A binder for this site on the mobilization protein from Gammaproteobacteria has to cover a largely nonpolar helical surface, rich in leucine, isoleucine and valine, while accommodating the charged residues at its margins. Such a surface offers few hydrogen-bonding partners, so the problem is largely one of matching shape.

Target sequence: MEKNKTTQIQFRVSEQEKAEIREKAKSLNLKLSEYILSLHKRKTLPIPPSNIERQQLQQVAHIGNTLNQLLAIVQSGKVPDSEEMQLVIKAISLFIKLHELKR

Starting minibinder, 78 residues: SAEEFEREMRALLEEAKRIVDGIEDPLGRFSAEQILNVLTQFFRAIAGDPSAPDSVRRQLVRATKLFVRAFRAVYDSQ

Co-folded model of the target and the binder:
């Protein structure tokens, strides 16, 4: 059950600001009030990633690149050599580092 | 021996599958599934080639043990 909303917030904006805010809320499939409240909650804003989030994105990209290389090796059907075997160890290590960054 | 390799690898891959299937985070599970698929396909290639060197067999066993130990530690069930 949602909490009752018993008060309101008012502020003035230009006509252009009003149109821009409405269009942004619509593009996110949100009511205007939901959009404004989501900005307050912070986690719903399209803000630049933090240093930790940037590191996480880099590690995801590294895992993806490594997995793409491994898929090519797997598709060949040949017995992997020592370097190709090290790529799977690298994928495991990168995944562990990603988990540590999420803490 | 080749028979010991296959027996040990099948046991390890079964344990790895149980751990992966228990991962609740969908992105983590997907990534772990892709790594597990690579290990499985390497196993098939090595097991299907009688001339595969023992060193390659040992490397795959070690990599698979690393997978099991690391993912168990990270995703240890509560």
């Amino acid at each position: 059950m949602e909490k009752n909303k018993t008060t309101q917030i008012q502020f003035r904006v230009s006509e252009q600001e009003k149109a821009e805010i409405r269009e942004k809320a619509k593009s996110l499939n949100l009511k205007l009030s939901e959009y404004i409240l989501s900005l307050h909650k912070r986690k719903t804003l399209p803000i630049p990633p933090s240093n930790i989030e940037r590191q996480q994105l880099q590690q995801v990209a590294h895992i993806g690149n490594t997995l793409n290389q491994l898929l090519a090796i797997v598709q060949s059907g040949k017995v992997p050599d020592s370097e190709e075997m090290q790529l799977v160890i690298k994928a495991i290590s990168l995944f562990i580092k990603l988990h540590e960054l999420k803490r | 021996s080749a028979e010991e390799f296959e027996r040990e690898m099948r046991a390890l891959l079964e344990e790895a599958k149980r751990i992966v299937d228990g991962i609740e985070d969908p992105l983590g599970r997907f990534s772990a599934e892709q790594i597990l698929n690579v290990l499985t396909q390497f196993f098939r290639a090595i097991a299907g080639d009688p001339s595969a060197p023992d060193s390659v067999r040992r490397q795959l066993v070690r990599a698979t043990k690393l997978f099991v130990r690391a993912f168990r530690a990270v995703y240890d069930s509560q």

The starting binder met the target mainly through its second and third helices. Each round made one or two replacements in the best design so far and was compared with it. All structures and binding outcomes were computed, and none was measured.

## Round 1: F71A

The predicted verdict on F71A in the binder was improved binding. Phe71, on helix 3, had rested against target Phe95, which alanine scarcely reached. Binder Ala32, Ile35 and Ala70 now met that ring, although Ser31 left it and Gln59 lost its hydrogen bond to target Ser82. Removing the bulky group may have let both helices settle around Phe95. F71A was kept.

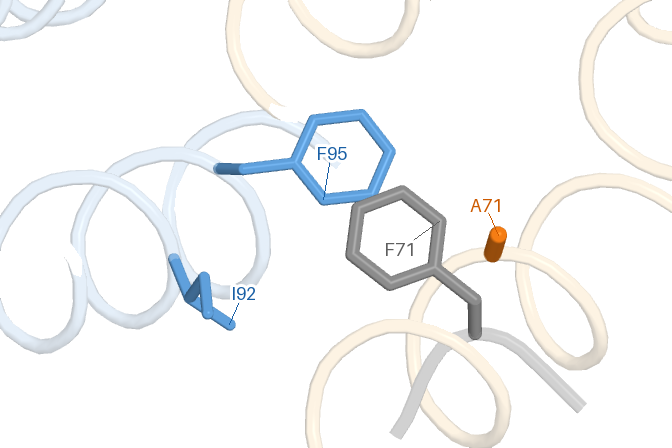
F71A beside target Ile92 and Phe95, with the old side chain gray, the new one orange and target residues blue. Here and below, any dashes link polar atoms that lie close in one sampled model; the description keeps to bonds found in a majority of the models.

## Round 2: Q41F and A70I

In simulations of the complex, the Q41F/A70I variant bound far less favorably than the best design so far. Binder Gln41 had touched target Val74, and Ala70 had lain against target Phe95 and Ile96. The variant could not be placed reliably. A branched isoleucine might have crowded Phe95, but neither replacement could be blamed alone, and both were dropped.

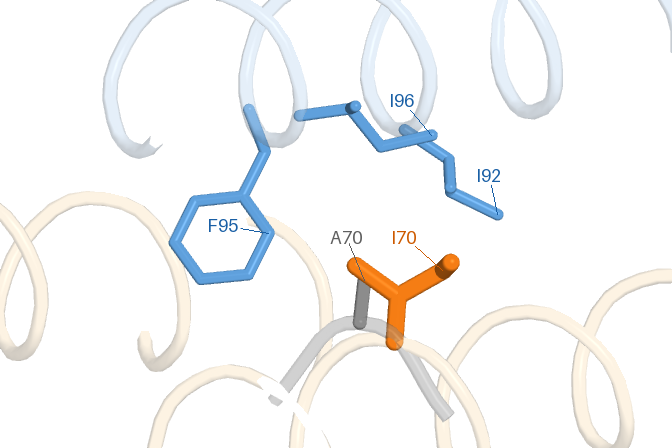
A70I with target Ile92, Phe95 and Ile96.

## Round 3: G28L and V56R

The G28L/V56R variant was predicted to bind more tightly than the best design so far. On helix 2, Gly28 had only grazed target Phe95, whereas leucine supplied a nonpolar side chain reaching Phe95, Leu98, His99 and Lys102. On helix 3, Val56 had made marginal contact; arginine hydrogen-bonded to the backbone of target Pro80 and lay along Asp81, Ser82 and Met85. This round did not separate the two contributions, and both replacements were carried forward.

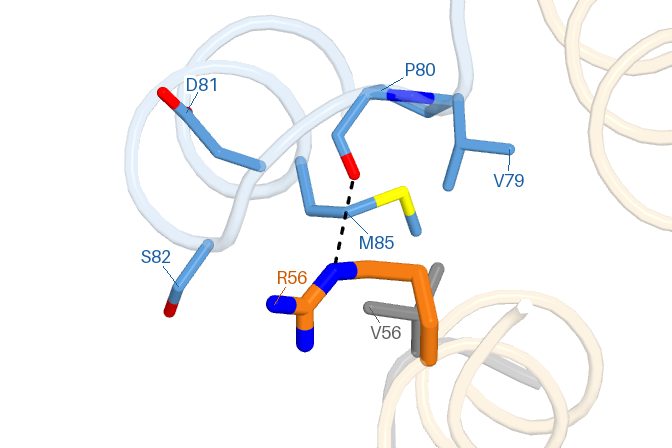
V56R with target Val79, Pro80, Asp81, Ser82 and Met85.

## Round 4: L28W

The computed consequence of L28W was weakened binding. Tryptophan retained target Leu98, His99 and Lys102 but lost Phe95, and the hydrogen bond from binder Ser77 to His99 disappeared. The rigid indole probably fitted this patch less well than leucine, which stayed.

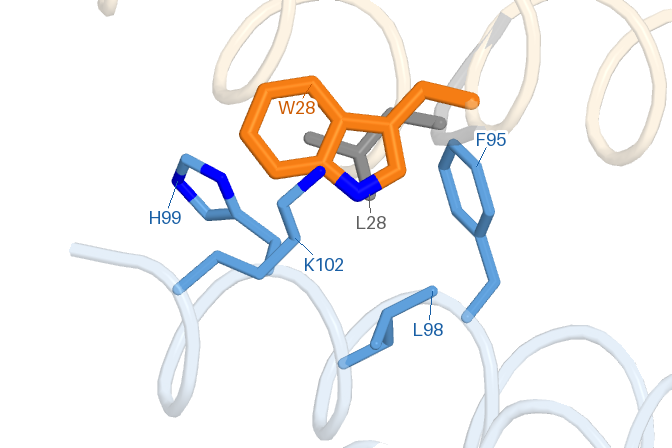
L28W with target Phe95, Leu98, His99 and Lys102.

## Round 5: L28M

With L28M, the modelled complex seemed just as tightly bound. Methionine reached the same target residues as leucine, including Phe95, as might suit a flexible nonpolar chain of similar size. Binder Ser77 again lost its hydrogen bond, suggesting that this loss alone did not explain the tryptophan result. Leucine was retained.

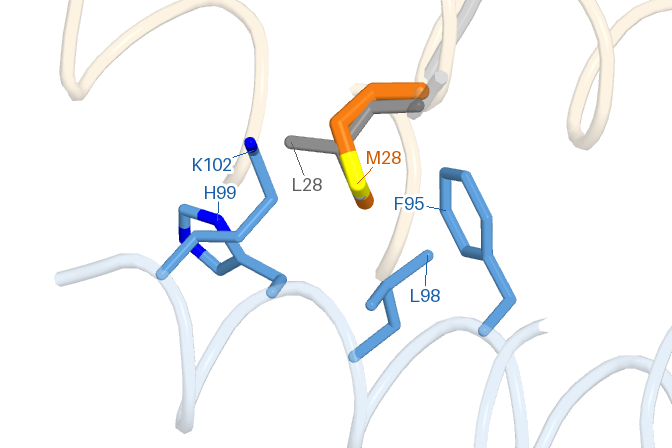
L28M with target Phe95, Leu98, His99 and Lys102.

## Round 6: D25Y and L66M

If tested, D25Y with L66M would be expected to come out level with the best design so far. Tyrosine in the binder loop still touched target Lys102 but gave up the aspartate's salt bridge. Methionine on helix 3 kept leucine's contact with target Ile92 and added Ser93. The salt bridge was perhaps dispensable, or its loss was offset. Neither replacement was kept.

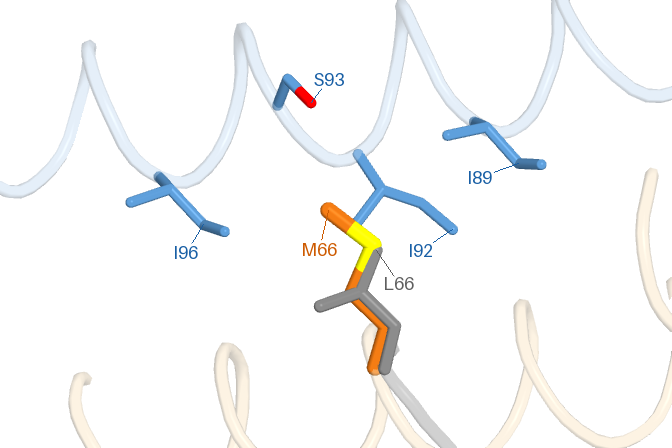
L66M with target Ile89, Ile92, Ser93 and Ile96.

## Round 7: S31A and A70K

For S31A with A70K, the predicted verdict was steady binding. Binder position 31 only skimmed the target as either serine or alanine. Lys70 kept the alanine's contact with target Ile96 but lost Phe95; its flexible chain may have let the charge escape toward solvent. The pair was not adopted.

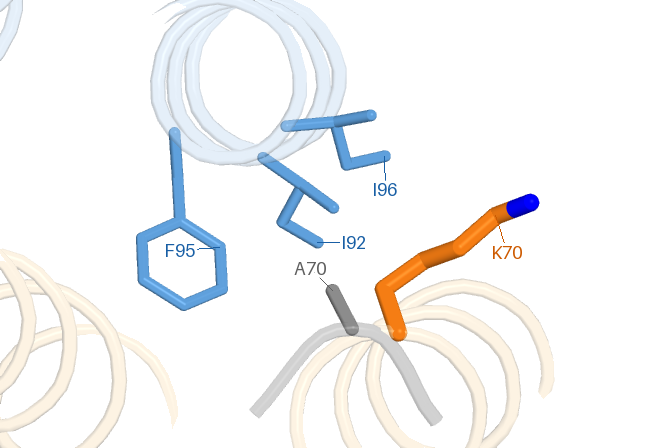
A70K with target Ile92, Phe95 and Ile96.

## Round 8: L60K and V74L

In simulations, the L60K/V74L variant bound far less favorably than the best design so far. On helix 3, Leu60 had contacted target Met85, and Val74 had contacted target Phe95 and His99. No dependable arrangement emerged for the variant. Burying a charge beside Met85 or adding bulk near Phe95 could each have been responsible. Both replacements were discarded.

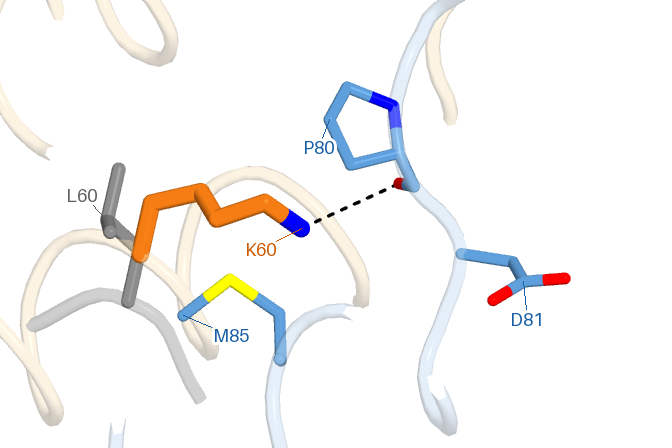
L60K with target Pro80, Asp81 and Met85.

## Round 9: F42L

The F42L variant was computed to form a tighter complex than the best design so far. Phe42, on helix 2, had sat among target Leu70, Ile73, Val74, Pro80, Met85 and Val88, and leucine kept all but Ile73 and Met85. Further along the helix, binder Leu27, Phe30 and Ile35 gained target Leu57, Val60 and Ile63, respectively, while binder Gln34 and Val38 lost some contacts. The smaller nonpolar residue may have allowed the whole helix to seat better. F42L was carried forward.

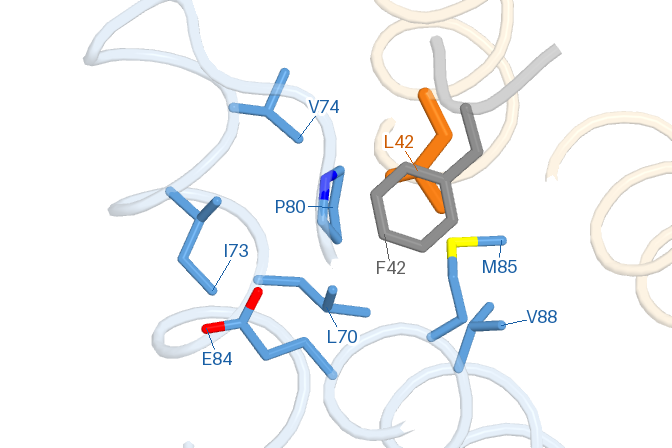
F42L with target Leu70, Ile73, Val74, Pro80, Glu84, Met85 and Val88.

## Round 10: L28M

The predicted consequence of L28M, now alongside binder Leu42, was preserved binding. Methionine again matched leucine's contacts with target Phe95, Leu98, His99 and Lys102, so the two appeared interchangeable here. Leucine remained.

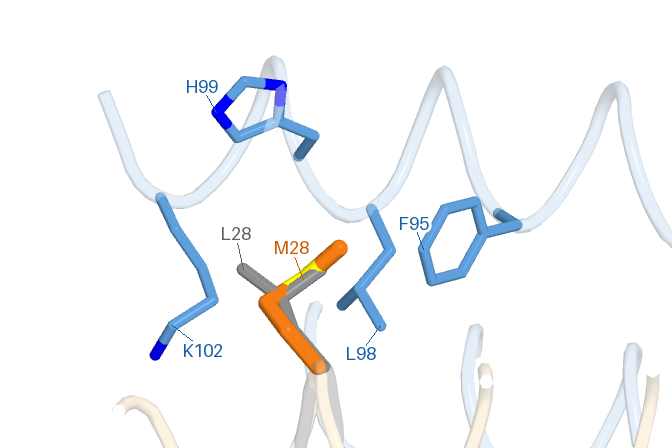
L28M beside target Phe95, Leu98, His99 and Lys102.

## Round 11: Q41R

With Q41R, the complex seemed equally tight in the model. Both glutamine and arginine at this helix 2 position merely brushed target Leu71, Val74 and Gln75, which offered no acidic partner for the new charge. Gln41 was retained.

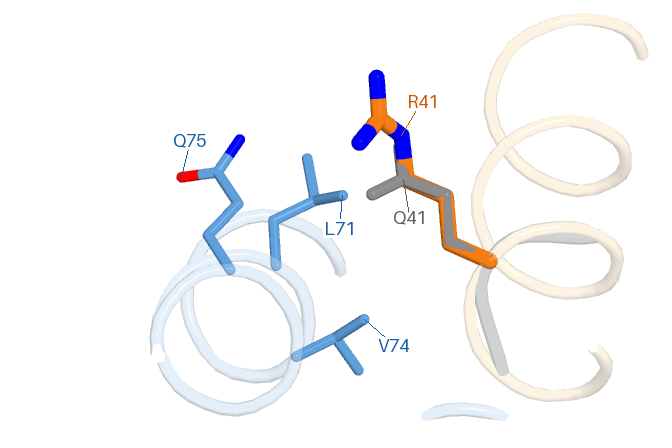
Q41R with target Leu71, Val74 and Gln75.

## Round 12: V38M

V38M was expected to test level with the best design so far. From the middle of helix 2, valine and methionine each met target Leu67, Leu70 and Leu71. This leucine cluster apparently accepted either nonpolar shape, although binder Ile35 lost its contact with target Leu67. Valine stayed.

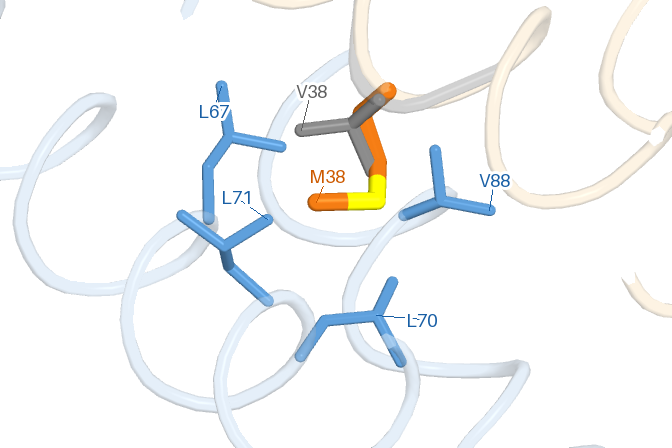
V38M with target Leu67, Leu70, Leu71 and Val88.

## Round 13: L28A

The computed verdict on L28A was worsened binding. Alanine hardly reached target Phe95 and Leu98 and lost His99 and Lys102, while binder Ser31 and Ser77 also lost contacts. A methyl group was probably too short to cover the patch spanned by leucine or methionine. The replacement was rejected.

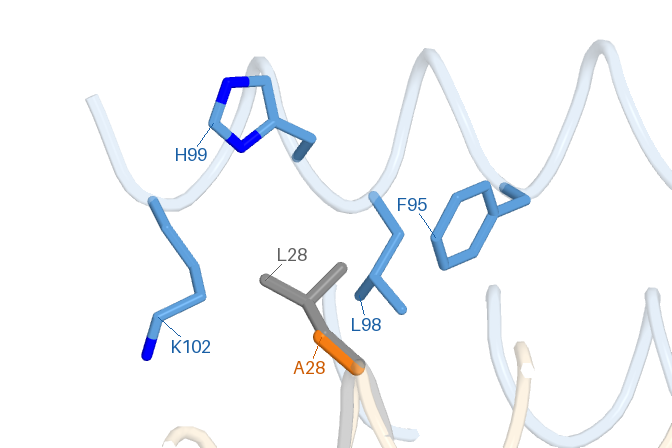
L28A with target Phe95, Leu98, His99 and Lys102.

## Round 14: L42E

In simulations with the target, the L42E variant bound far less favorably than the best design so far. Glutamate abandoned leucine's contacts with target Leu70, Val74, Pro80 and Val88 and lay against target Glu84. Lost nonpolar packing and repulsion between the carboxylates probably both contributed. Leu42 was retained.

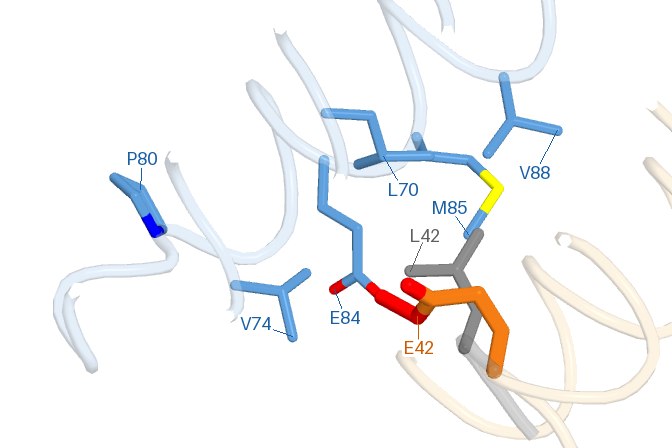
L42E with target Leu70, Val74, Pro80, Glu84, Met85 and Val88.

## Round 15: R56V

The R56V variant was predicted to bind as tightly as the best design so far. Restoring valine removed the hydrogen bond to target Pro80 and left this position touching only Met85. Arginine thus seemed to add little, which pointed to G28L as the likelier source of the gain in round 3. Arg56 nevertheless stayed.

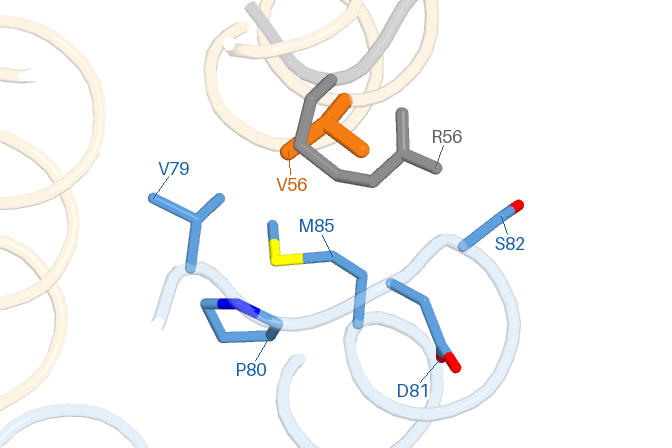
R56V with target Val79, Pro80, Asp81, Ser82 and Met85.

## Round 16: S31E and A32L

The modelled consequence of S31E with A32L was greatly weakened binding. Both original helix 2 residues had lain against target Phe95. Leucine maintained contact, but glutamate largely withdrew, and binder Asp25 lost its salt bridge to target Lys102. Charge or added bulk beside the ring may have unsettled this end of the helix; the two effects were not separated. Neither replacement was kept.

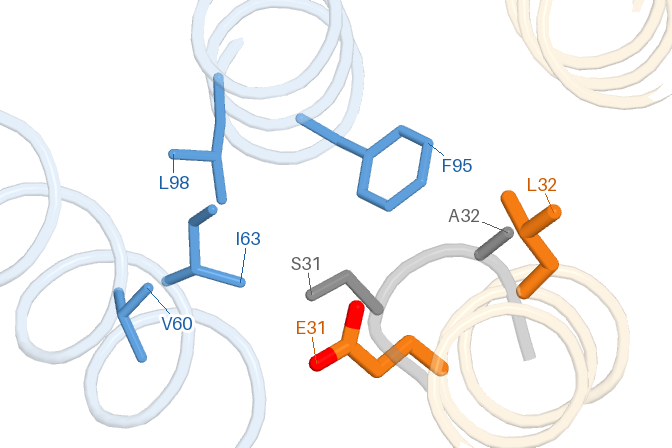
S31E and A32L with target Val60, Ile63, Phe95 and Leu98.

## Round 17: D49V and F67I

With D49V and F67I, the predicted complex seemed more loosely bound. Asp49, in a binder loop, had rested on target Val79, which valine only grazed. On helix 3, Phe67 had spanned target Ile92 and Phe95, whereas isoleucine reached only Ile92. The binder also shifted, and its Asp25 parted from target Lys102. Lost aromatic packing was plausible as a cause, but the loop replacement could also have mattered. Both were dropped.

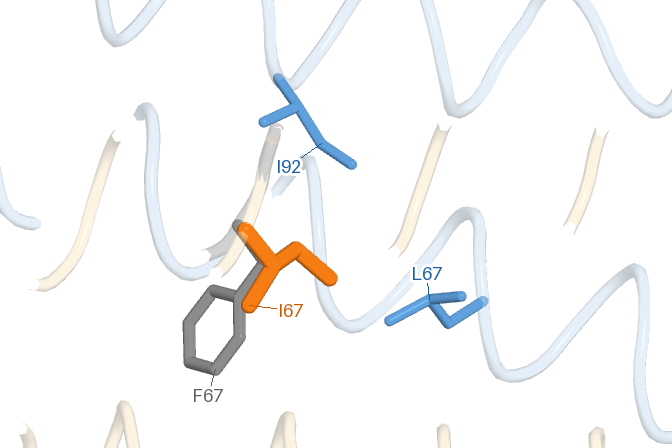
F67I with target Leu67 and Ile92, the old binder superimposed on the new pose.

## Round 18: A32F and L66Y

If tested, A32F with L66Y would be expected to fall far behind the best design so far. Binder Ala32 had contacted target Phe95, and binder Leu66 target Ile92. The variant's placement was too uncertain to assign new contacts. Either ring might have overfilled its space, although enlarging position 32 had also accompanied the large loss in round 16. The pair was discarded.

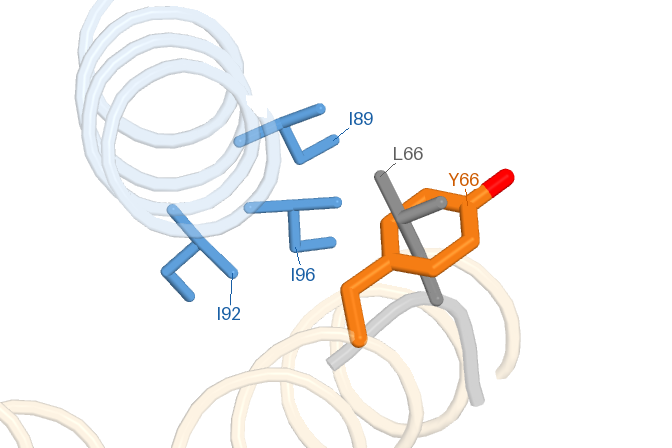
L66Y with target Ile89, Ile92 and Ile96.

## The resulting design and the target's preferences

The best design overall came from round 9 and carried G28L, F42L, V56R and F71A. Its predicted binding was far better than that of the start, and its interface was modelled with confidence.

Final sequence: SAEEFEREMRALLEEAKRIVDGIEDPLLRFSAEQILNVLTQLFRAIAGDPSAPDSRRRQLVRATKLFVRAARAVYDSQ

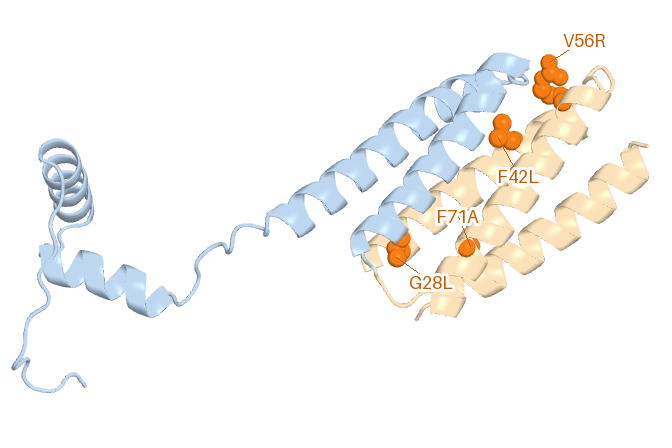
The whole final complex, with the target pale blue, the binder pale orange and side chains that differ from the start as orange spheres.

The predictions favored medium-sized nonpolar side chains toward both ends of binder helix 2. At position 28, leucine or methionine covered target Phe95, Leu98, His99 and Lys102, and both outperformed alanine and tryptophan. At position 42, leucine suited the pocket formed by target Leu70, Val74, Pro80 and Val88 better than phenylalanine. Binder Ile35, Val38, Leu60, Leu66 and Phe67 supplied much of the remaining nonpolar face, with methionine tolerated at 38. Positions 41 and 56 appeared more permissive.

Around target Phe95, the predictions favored leaving room, with alanine at binder position 71 and, less certainly, a small residue at 32. They argued strongly against an acidic residue at 42, near target Glu84. Charge at binder positions 31 or 60, isoleucine at 70 and loss of the ring at 67 also warranted caution, although each was seen only in a paired replacement.